Engineer: This site on a DUF3052 family protein offers an exposed strand, with a helix and loops beside it. A binder has to replace the water on its backbone groups while suiting a mix of oily and charged side chains.

The target is: MLPELKKLGVVAGQKILVHRAPKSFTQELRDYALPDTLISTRPAAHAQYDMIFHFAAPDEELDALFAEMARALQADGALWVVIPKAKQARALGYPYDGKRLIQAALKTTLVDNKTFAFSPDEQGTRFVLRKEFRGDR

The starting minibinder is: KAEVKGFFIDDDDGYAYFTVKKDGKESNYKATKVGDDQLYLKAVINNKKIKELFKSPESLIEYIKSL

Predicted complex (target, then binder):
Amino acid sequence: MLPELKKLGVVAGQKILVHRAPKSFTQELRDYALPDTLISTRPAAHAQYDMIFHFAAPDEELDALFAEMARALQADGALWVVIPKAKQARALGYPYDGKRLIQAALKTTLVDNKTFAFSPDEQGTRFVLRKEFRGDR
Amino acid sequence: KAEVKGFFIDDDDGYAYFTVKKDGKESNYKATKVGDDQLYLKAVINNKKIKELFKSPESLIEYIKSL
Repeated sequence: MLPELKKLGVVAGQKILVHRAPKSFTQELRDYALPDTLISTRPAAHAQYDMIFHFAAPDEELDALFAEMARALQADGALWVVIPKAKQARALGYPYDGKRLIQAALKTTLVDNKTFAFSPDEQGTRFVLRKEFRGDR
Repeated sequence: KAEVKGFFIDDDDGYAYFTVKKDGKESNYKATKVGDDQLYLKAVINNKKIKELFKSPESLIEYIKSL
């Protein structure tokens, strides 16, 4: 079953990036049809997002990912990084797990604050800008 | 006035999809992506014939909301 978008923090008025998502997830977002939302599947240059869903590949460069995503978030925005759960990730050859995601994010201005099962086989970790960096910019 | 819902830019098929709600009626539309940010819309919305290139998704949304 697809995750409830409201629980993930999808609300009206958001600018949302959905990157490398399965078609079932992007279709769910289209069907949700919230007022004043703008959803894109590819990042625009210099755009700032309220919400980013990034479905990470096995060959992801984690440090570069989090540096780029930290710059692309609005001050009160959220980034969901989705990877397969541990058993499926091992079968698919992922050389990293959720702990490695958190370690990479902590080198940036981001911090994790939630996890959520996006599907039976996928785990999402939510990242936000650390409070001390939101006002100092 | 008109409300724009579910504005979704699909880079795979080159279209932007959206719903316009006015007076309890909803209708679905699409615009063609041109280049990186521009959208071409050819449609009839609220009895207004539109055949126009918009500089950005936001400008298209703002125009529709003004109808």

How do they meet?

Analyst: The structures, like every gain or loss we discuss, are computational estimates rather than measurements. The binder's second strand, through Phe7 and Ile9, pairs with the backbone of target Thr37, Ile39 and Thr41. Its first strand runs along the target loop from Ala33 to Asp36, and its helix reaches target Lys15, Asp36 and Leu38.

Engineer: Could you check whether F8V gives the target a stronger partner than the start?

Analyst: No, a weaker one is predicted. Binder Phe8, on the second strand, lies against target Thr26, Arg30, Ile39 and Thr41. Valine keeps only Arg30 and Ile39, probably because it is too short to span the surface between the target's helix and strand.

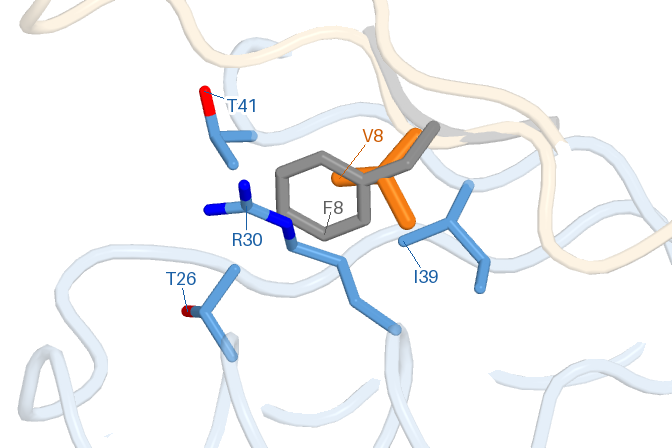
F8V, with the old side chain gray, the new one orange, and target Thr26, Arg30, Ile39 and Thr41 blue. Throughout, dashed lines are the polar contacts of just the one model drawn; the text counts only contacts that most of the models share.

Engineer: Does K5M/K65D hurt binding?

Analyst: Yes, predicted binding suffers badly. Binder Lys5, on the first strand, rests on target Ala33, Leu34 and Pro35, while Lys65 in the binder's helix forms a salt bridge with target Asp36. The variant has no reliable placement. Putting acid against acid could cause repulsion, but the swaps aren't separated here.

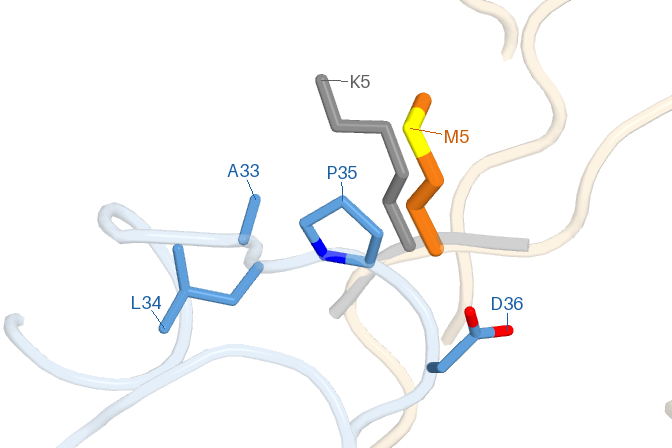
K5M, with the variant laid onto the earlier design's pose, beside target Ala33, Leu34, Pro35 and Asp36.

Engineer: If we make K5V, do we lose affinity?

Analyst: Yes, computed affinity falls. Valine touches target Ala33, Leu34 and Pro35 as lysine does, while target Leu38 trades contact with binder Ile9 for binder Ile61. These contacts don't clearly explain the loss.

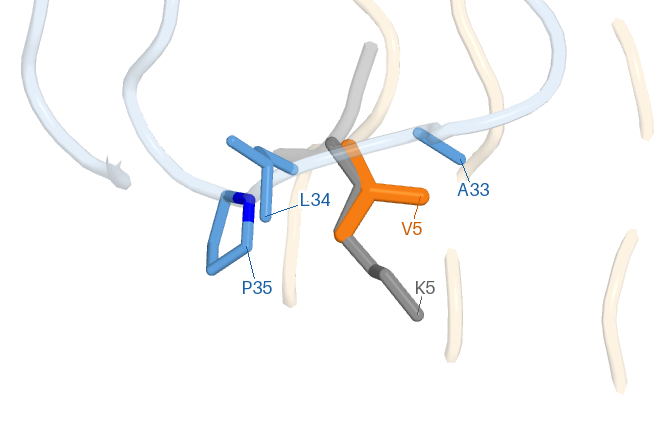
K5V beside target Ala33, Leu34 and Pro35.

Engineer: So if I introduce K65Y, does binding go down?

Analyst: Yes, it is predicted to drop sharply. Tyrosine lacks the positive charge that pairs binder Lys65 with target Asp36, and no dependable complex emerges. Since this swap comes alone, it suggests that the salt bridge matters.

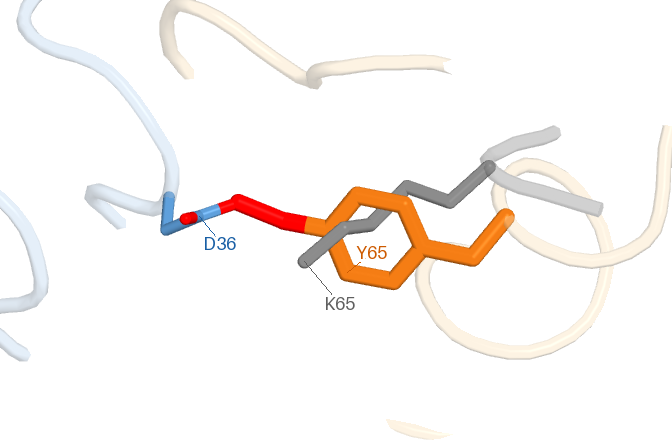
K65Y beside target Asp36.

Engineer: Does F8E/D37I give the target a stronger partner?

Analyst: No, a far weaker one is expected, and its position is uncertain. Binder Asp37 is a loop residue with no stable target contact. Glutamate puts a charge where binder Phe8 covers target Ile39, which may be costly even with target Arg30 nearby, though either swap could contribute.

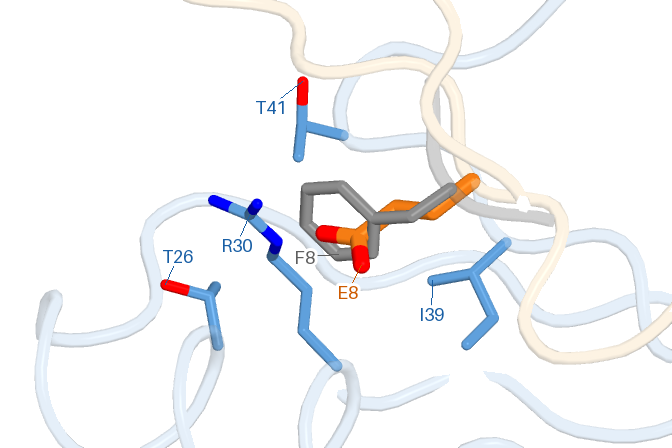
F8E, with the variant laid onto the earlier design's pose, beside target Thr26, Arg30, Ile39 and Thr41.

Engineer: Does V4A/K5R hurt binding?

Analyst: Yes, it hurts modelled binding. Binder Val4 makes a backbone hydrogen bond with target Asp36, next to where binder Lys5 meets the loop. Arginine keeps the charge, and alanine could keep the bond but favors strands less than valine. Without a trustworthy pose, a loosened first strand is only a guess.

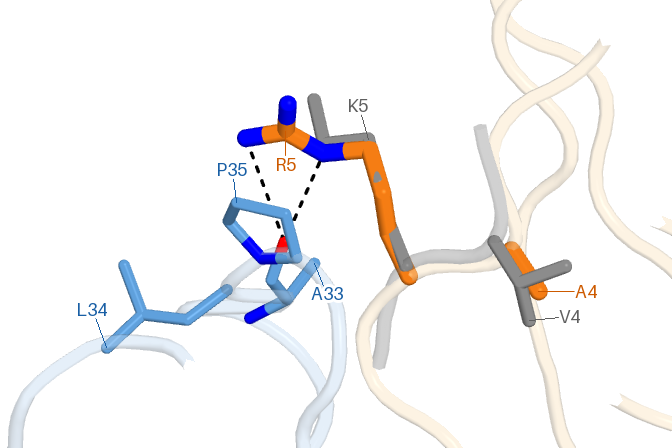
V4A/K5R beside target Ala33, Leu34 and Pro35.

Engineer: If we make D11T, do we lose affinity?

Analyst: Yes, predicted affinity falls. Binder Asp11, in the loop after the second strand, hydrogen-bonds with target Thr41 and the backbone of target Arg42, and leans against that arginine. The variant can't be placed with confidence. Neutral, branched threonine probably can't reproduce the carboxylate's bonds.

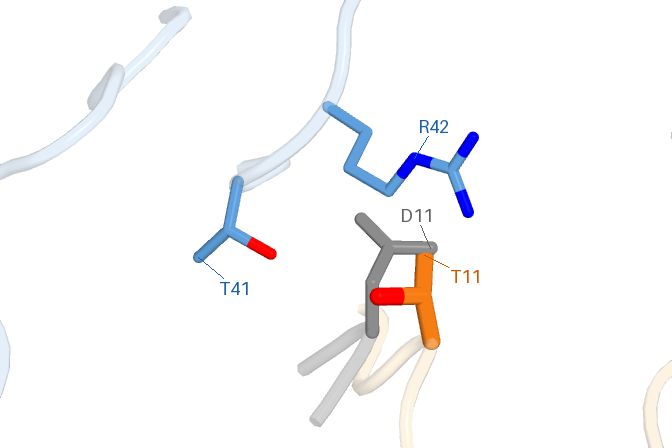
D11T beside target Thr41 and Arg42.

Engineer: So if I introduce K5Y/F8W, does binding go down?

Analyst: Yes, computed binding drops, and the new contacts are unresolved. Tyrosine brings a ring to the position facing target Ala33 to Pro35, and tryptophan enlarges the one facing target Thr26 and Ile39. Either might crowd its site.

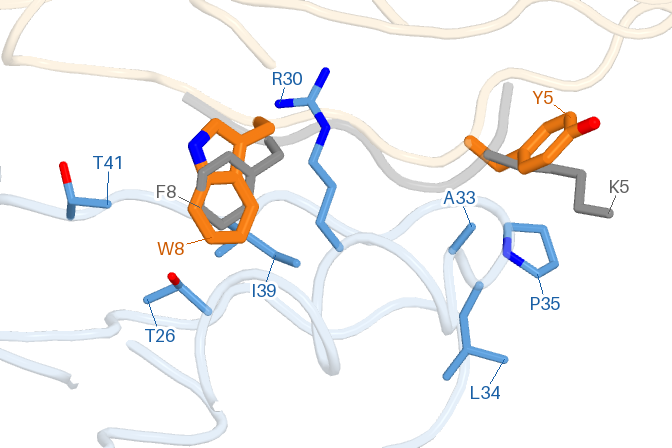
K5Y/F8W beside target Thr26, Arg30, Ala33, Leu34, Pro35, Ile39 and Thr41.

Engineer: Could you check whether I9V gives the target a stronger partner?

Analyst: Yes, a stronger one is predicted, and it becomes the working design. Binder Val9 keeps the backbone bonds to target Ile39 and Thr41 but gives up isoleucine's contact with target Leu38. That doesn't explain a gain, though a smaller residue that still favors strands may let the pairing settle more easily.

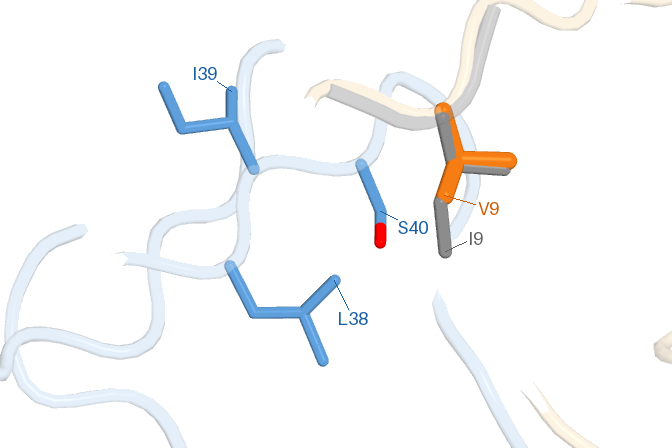
I9V beside target Leu38, Ile39 and Ser40.

Engineer: Does adding N28K/I61M hurt binding?

Analyst: No, it is predicted to help, and both swaps carry forward. In the binder's helix, Ile61 has no lasting target contact, whereas Met61 reaches target Asp36 and Leu38. Binder position 28, on the fourth strand, makes no steady contact before or after. Methionine's longer, flexible chain is the likelier cause, but no variant isolates it.

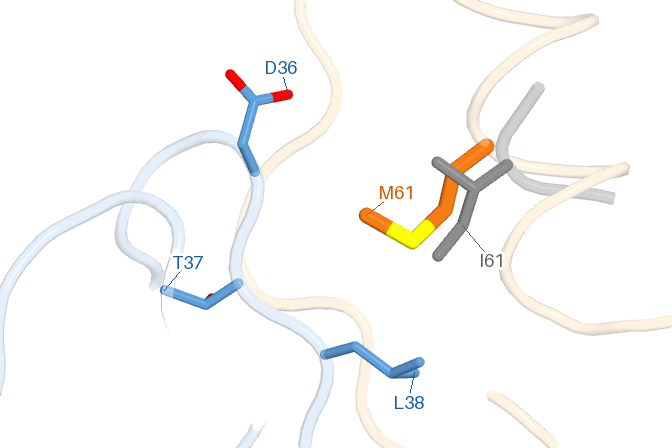
I61M beside target Asp36, Thr37 and Leu38.

Engineer: If we make F7L/F8V, do we lose affinity?

Analyst: Yes, expected affinity falls steeply. Binder Leu7 keeps phenylalanine's backbone bonds to target Thr37 and Ile39 and its contact with target Leu38. Binder Val8 loses target Thr26 and Thr41, and binder Asp11 loses a hydrogen bond to that same Thr41. The strands still pair, so pairing alone seems insufficient.

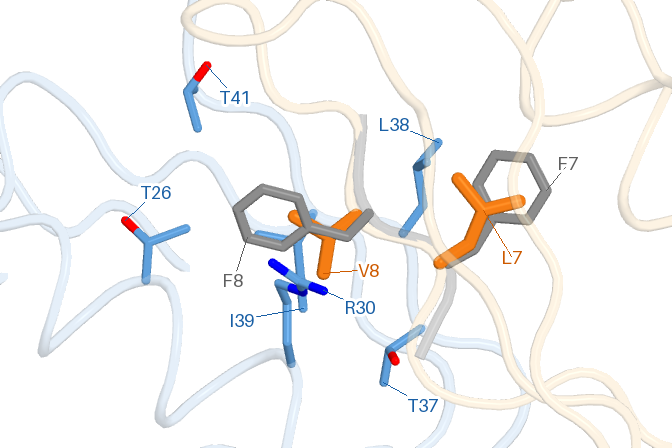
F7L/F8V beside target Thr26, Arg30, Thr37, Leu38, Ile39 and Thr41.

Engineer: So if I introduce V4R/K5R, does binding go down?

Analyst: Yes, modelled binding drops a long way, with no credible pose. In the working design, binder Val4 bonds to the backbone of target Asp36, and binder Lys5 touches target Ala33 and Pro35. Adjacent long, charged arginines may unsettle that strand.

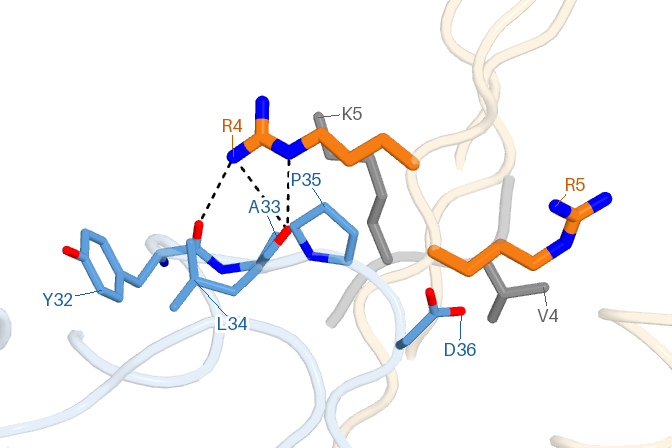
V4R/K5R beside target Tyr32, Ala33, Leu34, Pro35 and Asp36.

Engineer: Does K5L/D36P give the target a stronger partner than the working design?

Analyst: Yes, a stronger one by prediction, and both swaps stay. Binder Leu5 adds target Leu34 to lysine's contacts with Ala33 and Pro35, while binder Glu3 leaves target Pro35. Leucine may fit this nonpolar patch well, but valine's earlier loss suggests that oiliness isn't enough. The binder's own Asp36 has no regular target contact, nor does the proline replacing it. Proline might stiffen that loop, so the credit remains open.

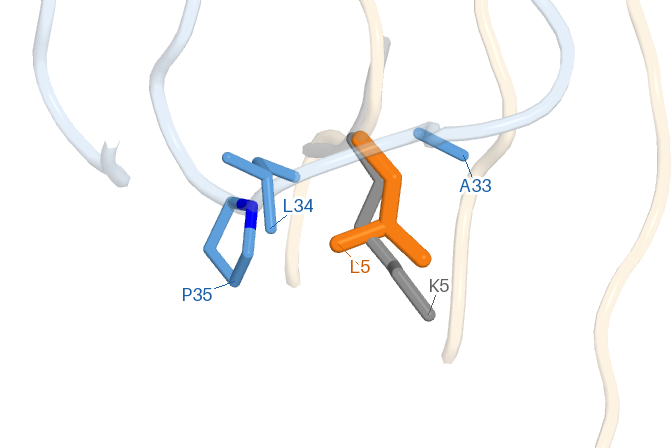
K5L beside target Ala33, Leu34 and Pro35.

Engineer: Does F8V hurt binding in this new working design?

Analyst: Yes, it hurts computed binding. Valine again holds target Arg30 and Ile39 but misses Thr26 and Thr41. The swaps adopted elsewhere apparently don't replace the ring's reach.

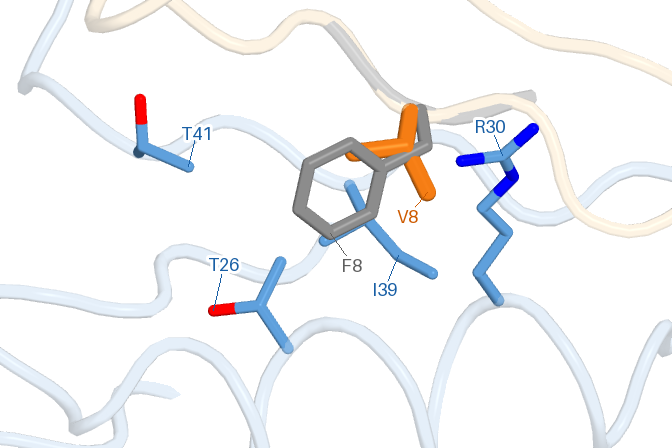
F8V beside target Thr26, Arg30, Ile39 and Thr41.

Engineer: If we make F7L/F8V here, do we lose affinity?

Analyst: Yes, predicted affinity falls greatly. Binder Val8 sheds the same contacts, while binder Leu7 retains the strand bonds and still meets target Leu38. The loss exceeds that of F8V alone, suggesting that the ring of binder Phe7 contributes something these contacts don't reveal.

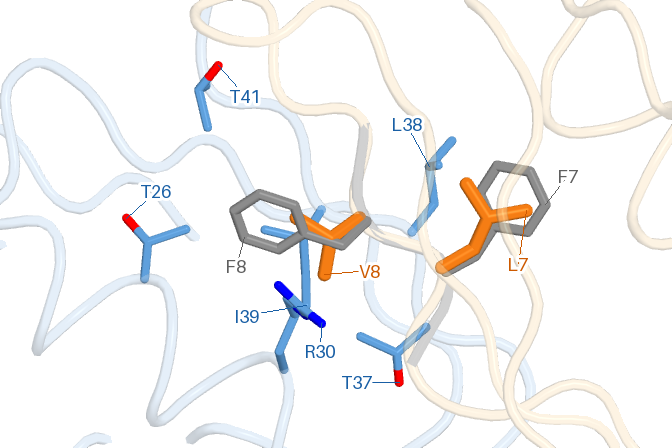
F7L/F8V beside target Thr26, Arg30, Thr37, Leu38, Ile39 and Thr41.

Engineer: So if I introduce F8V/D37N, does binding go down?

Analyst: Yes, it is expected to drop. Binder Val8 misses target Thr26 and Thr41, and binder Asp11 loses a hydrogen bond to the latter. Binder Asp37 only grazes target Ala44, and asparagine makes no persistent contact. The valine could account for the loss, and asparagine doesn't rescue it.

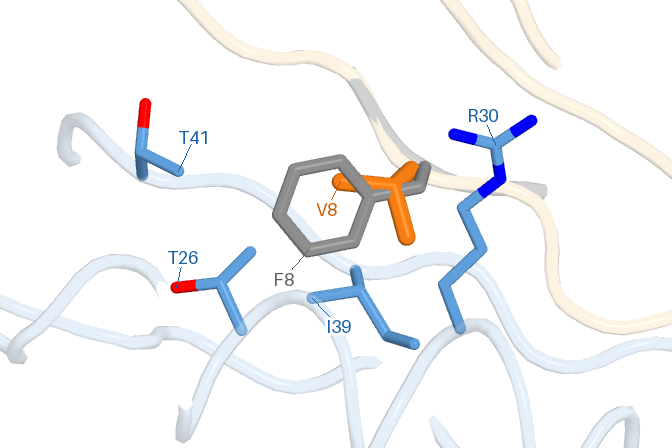
F8V beside target Thr26, Arg30, Ile39 and Thr41.

Engineer: Could you check whether F8V/D11S gives the target a stronger partner?

Analyst: No, a much weaker one is predicted. Besides valine's usual losses, binder Ser11 merely brushes target Arg42, without aspartate's hydrogen bonds. Backbone bonds vanish between binder Phe7 and target Thr37 and between binder Val9 and target Thr41, and binder Pro57 leaves target Leu38. Binder Val9 now touches target Leu38 and Ser40, and binder Asp10 also meets that serine, but these don't compensate. The pairing appears to fray at both ends.

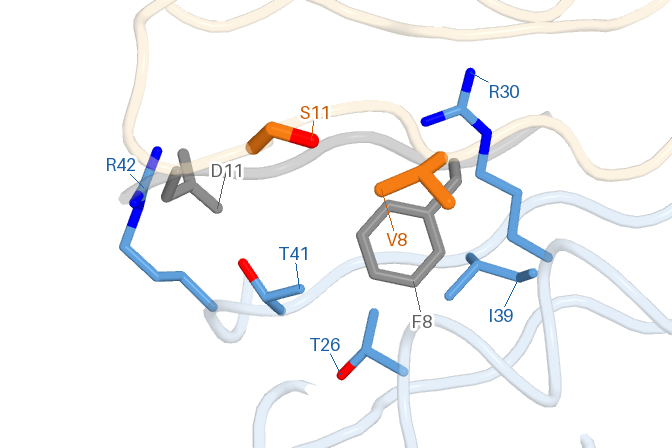
F8V/D11S beside target Thr26, Arg30, Ile39, Thr41 and Arg42.

Engineer: Does F7L/G35A hurt binding?

Analyst: Yes, it hurts modelled binding. Binder Leu7 preserves the contacts with target Thr37, Leu38 and Ile39, and binder Gly6 even gains a hydrogen bond to target Thr37. Binder loop position 35 has no consistent target contact as glycine or alanine. The contacts leave this loss unexplained, although it fits the earlier hint against F7L.

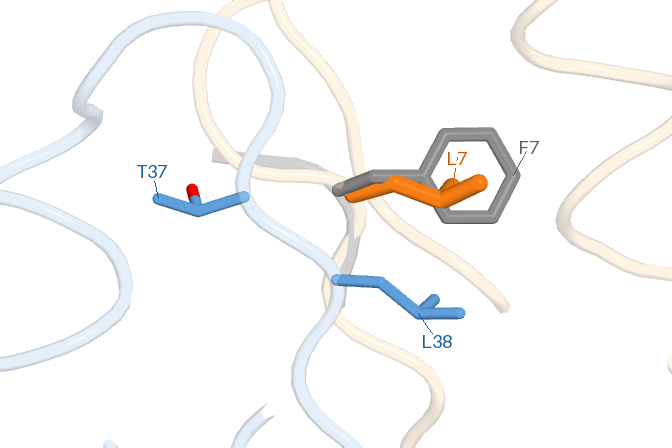
F7L beside target Thr37 and Leu38.

Engineer: Which design comes out best overall?

Analyst: The one carrying K5L/I9V/N28K/D36P/I61M, which has a confidently modelled interface and is predicted to bind far better than the start.

Its sequence is: KAEVLGFFVDDDDGYAYFTVKKDGKESKYKATKVGPDQLYLKAVINNKKIKELFKSPESLMEYIKSL

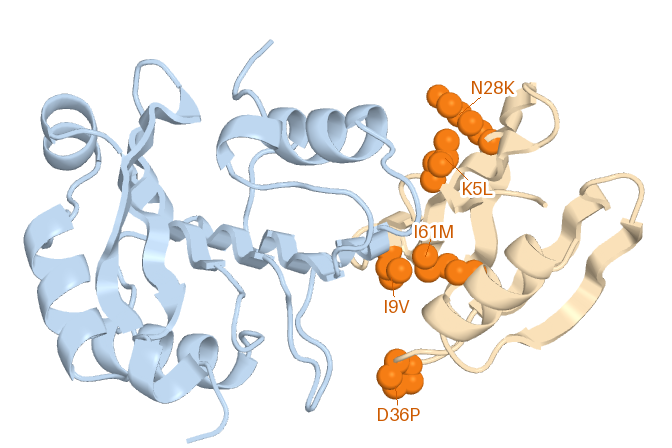
The whole final complex, with the target pale blue, the binder pale orange, and side chains that differ from the start as orange spheres.

Engineer: So what does this target want from a binder?

Analyst: The predictions favor backbone pairing along target Thr37 to Thr41, supported by well-fitted side chains. On the binder, that means Phe8 spanning the target's helix and strand, probably Phe7 over target Leu38, compact Val9, and Asp11 bonding to target Thr41 and Arg42. They also favor a positive binder Lys65 opposite target Asp36. Binder Leu5 on the target's nonpolar loop and binder Met61 over target Asp36 and Leu38 look useful, though each arrives with another swap. Binder Tyr17, Pro57 and Glu58 make contacts too, but no variant tests them.

The predictions argue against valine at binder positions 5 or 8, removing the charge at 65, and replacing the carboxylate at 11 with a hydroxyl. Less certainly, since the evidence comes from paired swaps, they disfavor arginines on the binder's first strand, leucine at 7, and glutamate or tryptophan at 8.